# A helical minibinder against a DUF1540 domain

A surface that mixes hydrophobic side chains with charges and backbone polar groups poses a problem of exchange. A binder can gain by covering the hydrophobic parts, but each polar group it strips of water may need a new partner. The DUF1540 domain-containing protein from an unclassified Candidatus Epulonipiscium offers such a surface, built from short strands and loops. No binder described here has been made or assayed, and all structures and binding effects are predictions.

The target sequence, possibly one domain of the protein: MPRLICNVDTCGHHYDSLCGLNSIGITGSSATTDSETKCSNFITYAGASNSMTGGSLNLDVQCQAVNCTHNERQKCQADFISIAGINAFTESDTECSGFCPK

The starting binder, of 68 residues: SPELRALVVELKAEMEEAMRRYGDSPELRRHFERVRRSTGSAKELLLEIQPFMKEYQKRAREERRRRQ

This is the structural model for those sequences.
């Protein structure tokens, strides 16, 4: 389970550079660059508050980006990843900055 | 938050070990110096740490694949 930093401060799950979820999904099965990946759990800040008891340090990351060296059986095996997308309006404005092509 | 500060401490320790292993890399050294010179908050420091960790993990992964 990687340690995760989230830079998507417009996401309703965002808490102090961490994510309030215990599990997230990364999409982009045909991705060859990090900009072609997306966090599928992005939710608009509208009507949301930061979830629960603060952010999770380690998350279960389900990843469809099979071209990433960290992807093993659609799970991320990296030690550390970050999600980019400051001022994201939709999940398409997010990306996994830890993507590393094979 | 206490969680974020704990993560920063942990990551800084990992960065020092990474420099022991790959300190001859100009790219990694440049990121390391940026972090060492940072005087900002924990959040601002993490922005400088992220590119270091990406490069470090890439090099470590390539080394493991070559050894297999």

The binder approaches with its first and third helices. They face the target's strand residues Arg3, Ile5, Phe80 and Ser82, along with neighbouring loops. In each round, a script applies one or more mutations to the best design so far.

## The third helix and the rim of the site

Round 1 makes K54H, and predicted binding is improved. The binder's Lys54, in the third helix, forms a salt bridge with the target's Asp34 and lies against Ser97, hydrogen bonding to its backbone. Histidine instead rests on Phe80, Ile81 and Ser97 and hydrogen bonds to Ser82. A compact ring that offers both a flat face and polar nitrogens probably suits this mixed patch better than a flexible charge. Elsewhere, binder Leu7 leaves target Leu57, and binder Lys58 leaves target Cys100. His54 is carried forward.

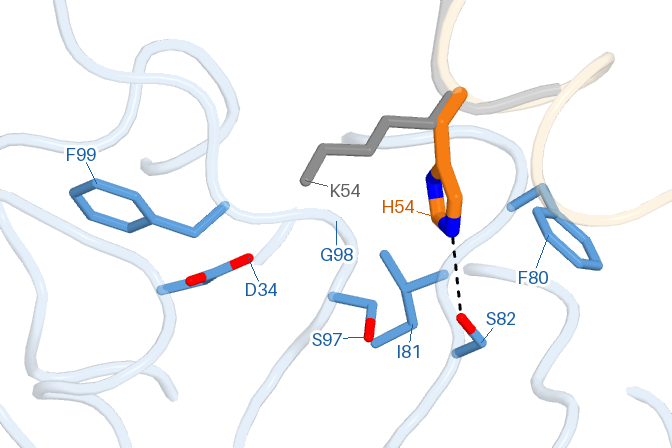
K54H beside target Asp34, Phe80, Ile81, Ser82 and Ser97, with the old side chain gray, the new one orange and target residues blue. The close-ups each come from a single predicted structure, whose polar contacts are dashed; only those that persist from model to model count as bonds in the text.

Round 2 combines Q50A and R61A in the same helix, and the pair improves predicted binding. Gln50 touches the target's Ile5 and Phe80 and hydrogen bonds to Asn7 and Ser82, whereas alanine keeps only the Phe80 contact. Arg61 hydrogen bonds to target Thr69, which alanine hardly reaches. Meanwhile His54 gains target Gly98, and both contacts lost in round 1 return, although Ser1 parts from target Asp16 and Leu7 from target Arg3. Smaller side chains may let the helix settle more favorably, but neither mutation can be credited alone. Both are kept.

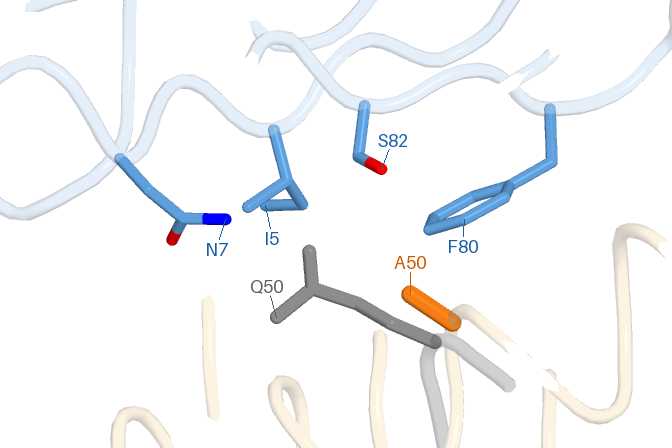
Q50A with target Ile5, Asn7, Phe80 and Ser82.

With E3L and K58A in round 3, predicted binding is improved. Glu3, in the first helix, has no lasting target contact, and leucine only grazes the target's Leu18 and Gly55. At position 58, alanine retains just a trace of lysine's contact with Cys100. These contacts explain little, and the two effects cannot be separated. Both mutations join the best design so far.

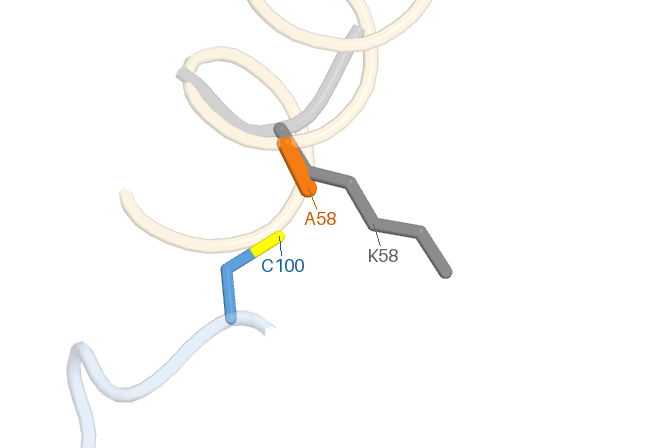
K58A next to target Cys100.

## Positions away from the contact surface

Round 4 introduces S25D, leaving predicted binding essentially unchanged. Neither serine nor aspartate makes steady contact with the target from this binder loop, so the added charge has no evident partner. Ser25 stays.

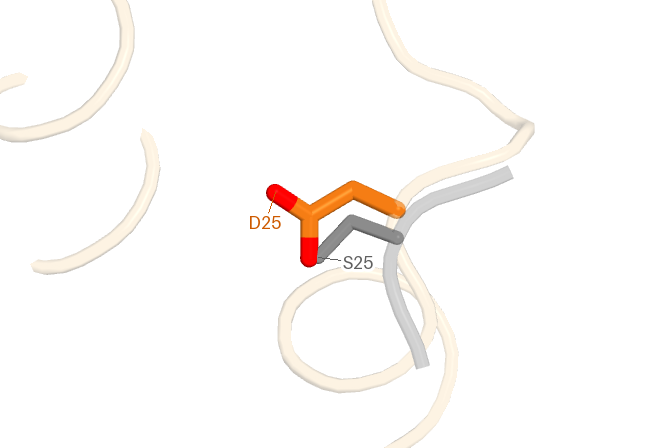
S25D, with no target residue close enough to draw.

Predicted binding is also about the same with K12Q and F32Y in round 5. These positions, in the first and second helices, do not engage the target before or after mutation. Binder Leu3 picks up a contact with target Leu57 to no apparent benefit, and the pair is set aside.

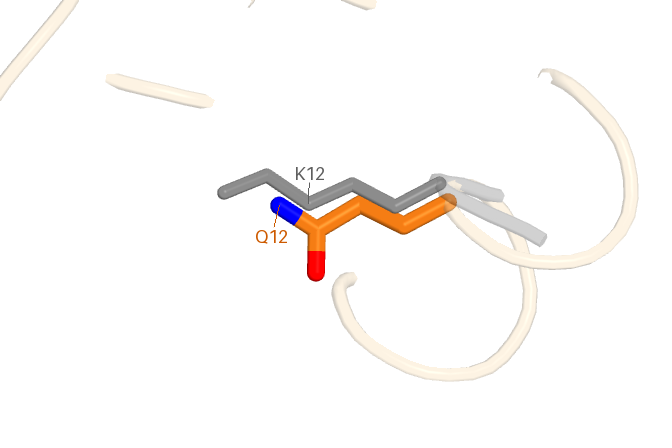
K12Q, with no target residue within drawing range.

Round 6 pairs P2A with S25D, and predicted binding holds roughly steady. Neither proline nor alanine at the start of the first helix has a stable target contact, and Asp25 again has none. Neither mutation is adopted.

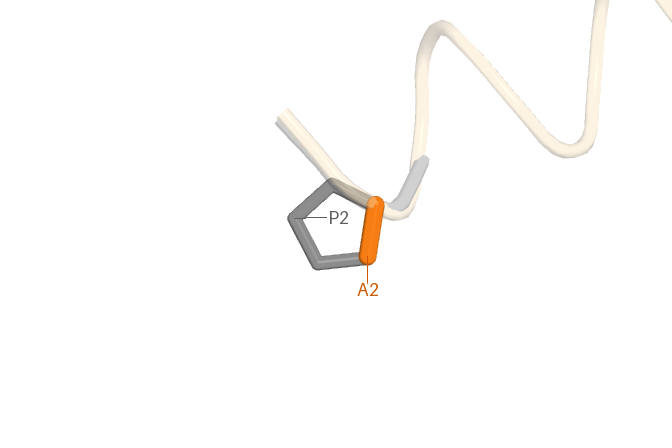
P2A, with no target residue near enough to show.

## The third helix along Asp79, Phe80 and Thr69

In round 7, Q57F greatly reduces predicted binding. The binder's Gln57 both lies against the target's Phe80 and hydrogen bonds to its backbone. Phenylalanine touches Asp79 and Phe80 but cannot form that bond, and a new contact between binder Leu3 and target Leu18 does not compensate. The ring probably covers polar backbone without replacing its partner. Gln57 is retained.

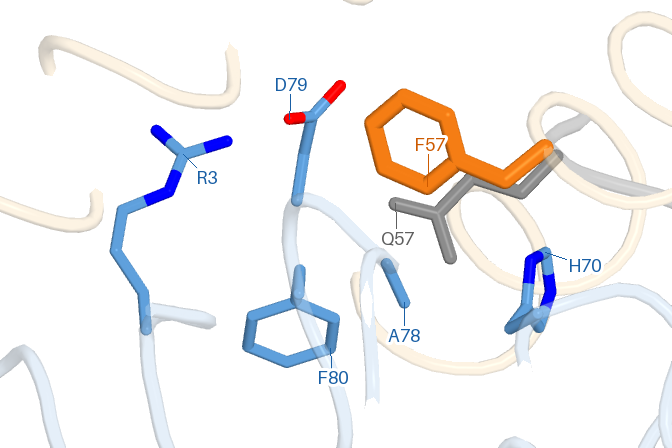
Q57F among target His70, Ala78, Asp79 and Phe80.

Round 8 tries A61L, and predicted binding is reduced. Leucine presses against target Thr69, which alanine only brushes, and binder Arg65 gains a hydrogen bond to the Thr69 backbone. At the far end of the interface, however, binder Leu4 loses target Asp16. Extra bulk here may shift the whole binder, so Ala61 stays.

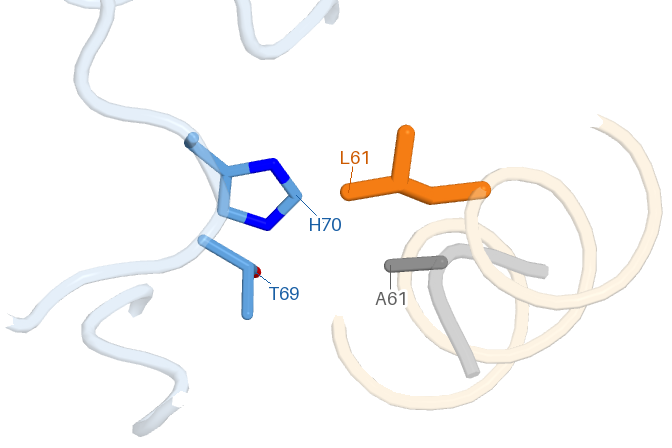
A61L near target Thr69 and His70.

Round 9 brings K43R and Q57E, with a large reduction in predicted binding. At position 43 in the third helix, arginine skims target Ser17 just as lysine does. Glu57 contacts the target's Ala78 and Asp79 and is modelled with hydrogen bonds to the backbone of Asp79 and Phe80, but it puts a negative charge beside Asp79. Repulsion is the likelier cause, although the mutations are not separated, and it suggests that backbone bonding alone is insufficient. Added contacts from binder Leu3 to target Leu57 and from binder His54 to target Ser82 do not offset the loss. Both mutations are dropped.

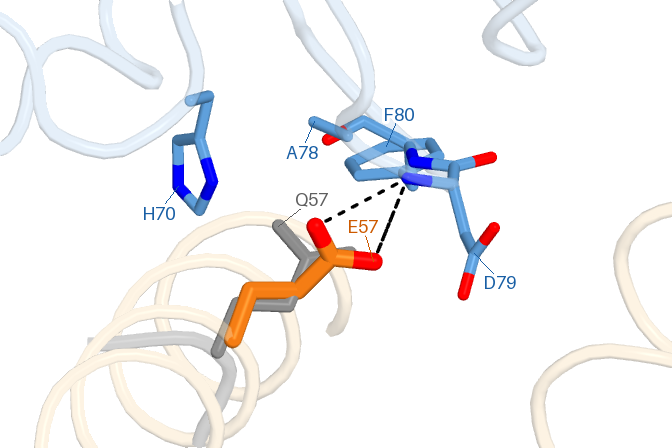
Q57E with target His70, Ala78, Asp79 and Phe80.

## Contacts on both binding helices

E10Q, in round 10, leaves predicted binding practically unchanged. The salt bridge from the first helix's Glu10 to target Arg3 becomes a hydrogen bond. A neutral polar partner seems adequate, perhaps because binder Glu14 also pairs with that arginine. Glu10 remains.

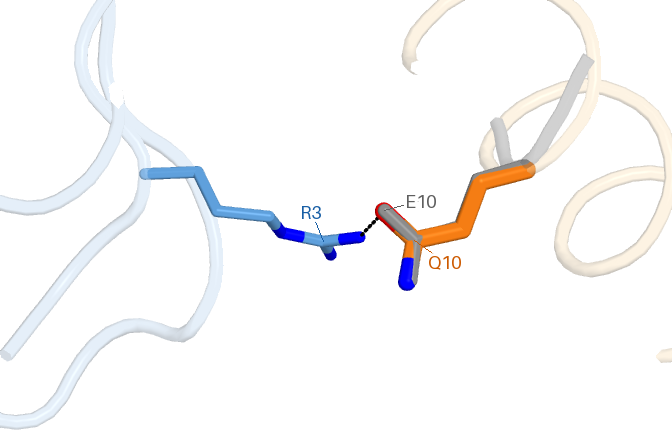
E10Q facing target Arg3.

Predicted binding is reduced by L4M in round 11. Leu4, near the start of the first helix, sits against the target loop of Asp16, Ser17 and Leu18. Methionine keeps Leu18 and reaches Ile5 but leaves Asp16 and Ser17, while binder Leu46 loses its own contact with Ile5. Branched leucine apparently fits this loop better than an unbranched chain, and it is kept.

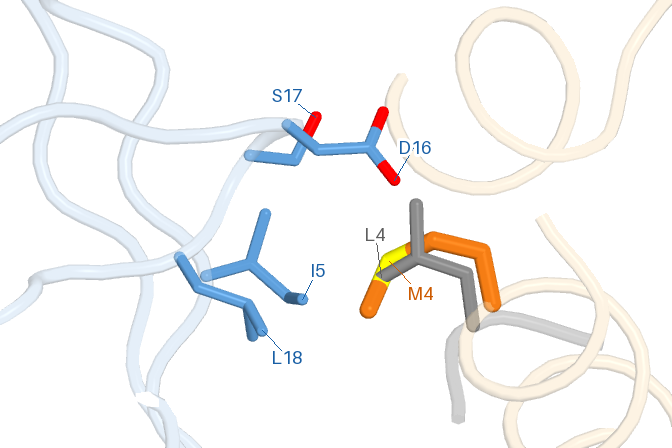
L4M with target Ile5, Asp16, Ser17 and Leu18.

Round 12 joins L47T to Q57S, and predicted binding is sharply reduced. Threonine gives up the faint contact that the third helix's Leu47 makes with target Asn7. Serine only grazes target His70, losing both the packing and the hydrogen bond at Phe80. It is polar but probably too short, which makes it the main suspect, though a share for L47T cannot be excluded. Neither is carried forward.

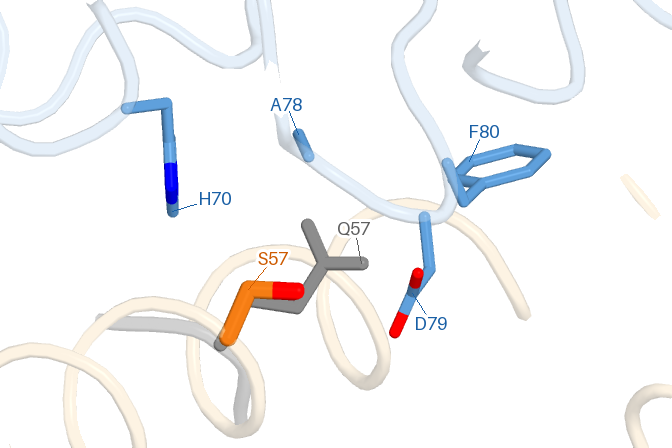
Q57S near target His70, Ala78, Asp79 and Phe80.

In round 13, L4K reduces predicted binding. Lysine forms a salt bridge with target Asp16 but abandons Ser17 and Leu18. Binder Ser1 also gains a backbone hydrogen bond with Asp16, and binder Leu3 settles against Leu18. As with methionine, losing leucine's fit across the loop seems to outweigh the new contacts. Leu4 stays.

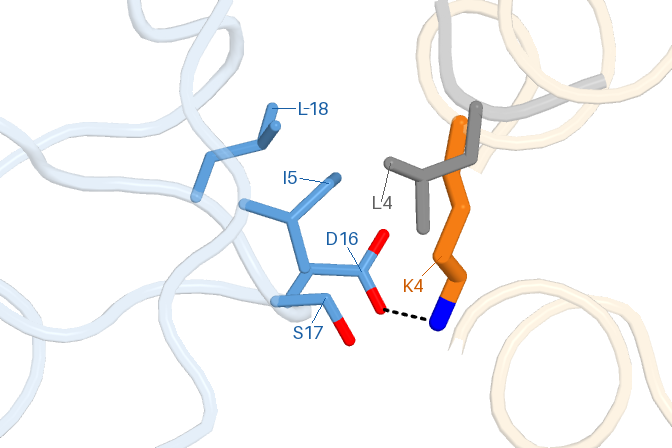
L4K with target Ile5, Asp16, Ser17 and Leu18.

Round 14 makes L3M, and predicted binding is much the same. Methionine brushes the target's Leu18 and Gly55 as leucine does, and lightly touches Leu57 too. Such glancing contacts probably discriminate little between similar side chains. Leu3 is retained.

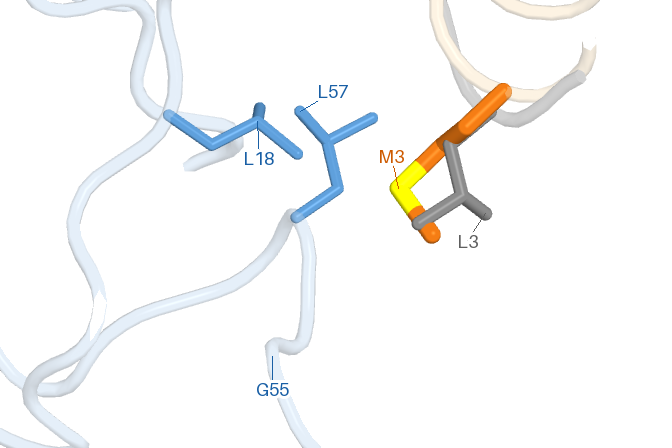
L3M beside target Leu18, Gly55 and Leu57.

With L47I in round 15, predicted binding is effectively unchanged. Isoleucine loses the marginal contact with target Asn7, which therefore seems dispensable and makes Q57S the more plausible cause of the loss in round 12. The best design so far keeps Leu47.

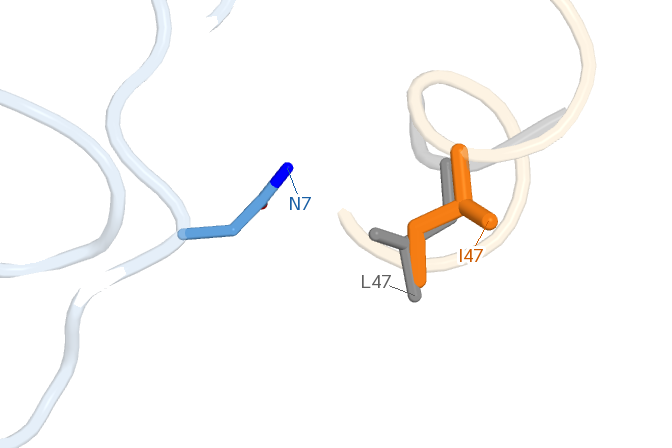
L47I near target Asn7.

Round 16 combines Q57F with A61H, and predicted binding is greatly reduced. Phe57 rests on target Phe80 without the backbone hydrogen bond, while His61 makes fuller contact with target Thr69 than alanine does. Q57F causes a large loss by itself, so histidine evidently does not rescue it, and its own effect is unknown. Both are discarded.

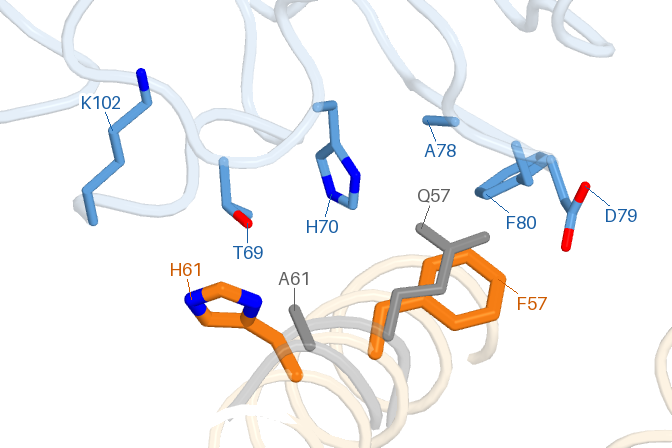
Q57F and A61H with target Thr69, His70, Asp79 and Phe80.

Round 17 pairs L4K with L11Y, and predicted binding is severely reduced. Leu4 normally covers the target loop from Asp16 to Leu18, and Leu11, also in the first helix, meets target Phe80. The mutant cannot be placed on the target with confidence, so its contacts are unknown. L4K alone costs less, suggesting that the larger, more polar tyrosine adds to the damage, at least in this combination. Neither is kept.

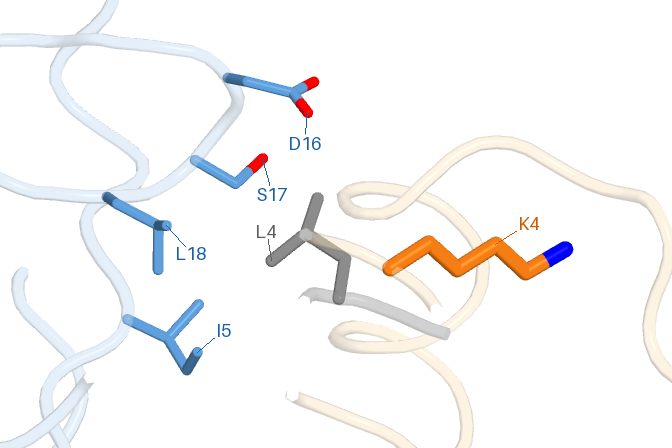
L4K in the region of target Ile5, Asp16, Ser17 and Leu18.

## The interface as a whole

The best design overall comes from round 3 and carries E3L, Q50A, K54H, K58A and R61A. Its predicted binding is greatly improved over the start, and its interface is modelled with confidence.

Its sequence: SPLLRALVVELKAEMEEAMRRYGDSPELRRHFERVRRSTGSAKELLLEIAPFMHEYQARAAEERRRRQ

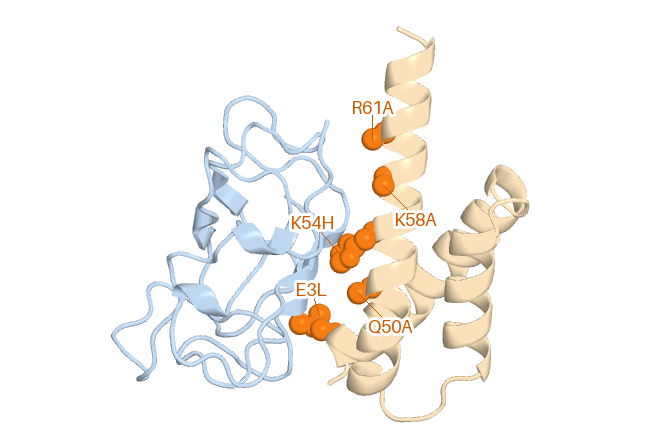
The whole final complex, with the target pale blue, the binder pale orange and side chains that differ from the start shown as orange spheres.

The predictions favor a binder that surrounds the target's Phe80 with nonpolar side chains, here Leu11, Ala50 and Met53, and satisfies the polar groups beside it. Binder position 57 is best served by glutamine, which is neutral and long enough to bond to the Phe80 backbone. At position 54, histidine is favored, covering Phe80 while hydrogen bonding to target Ser82 and the Ser97 backbone. Position 4 prefers leucine against the target loop from Asp16 to Leu18. Binder Leu7 and Leu46 cover target Ile5, though neither is varied here. Target Arg3 pairs with binder Glu10 and Glu14, and glutamine serves about as well at position 10.

Alanines at binder positions 50, 58 and 61 belong to the favored design, although each arrives with another mutation. The predictions argue against an aromatic, acidic or short side chain at 57, methionine or lysine at 4, leucine at 61 and, less certainly, tyrosine at 11. On this surface, they favor close fit and well-placed neutral hydrogen bonds over added bulk or charge.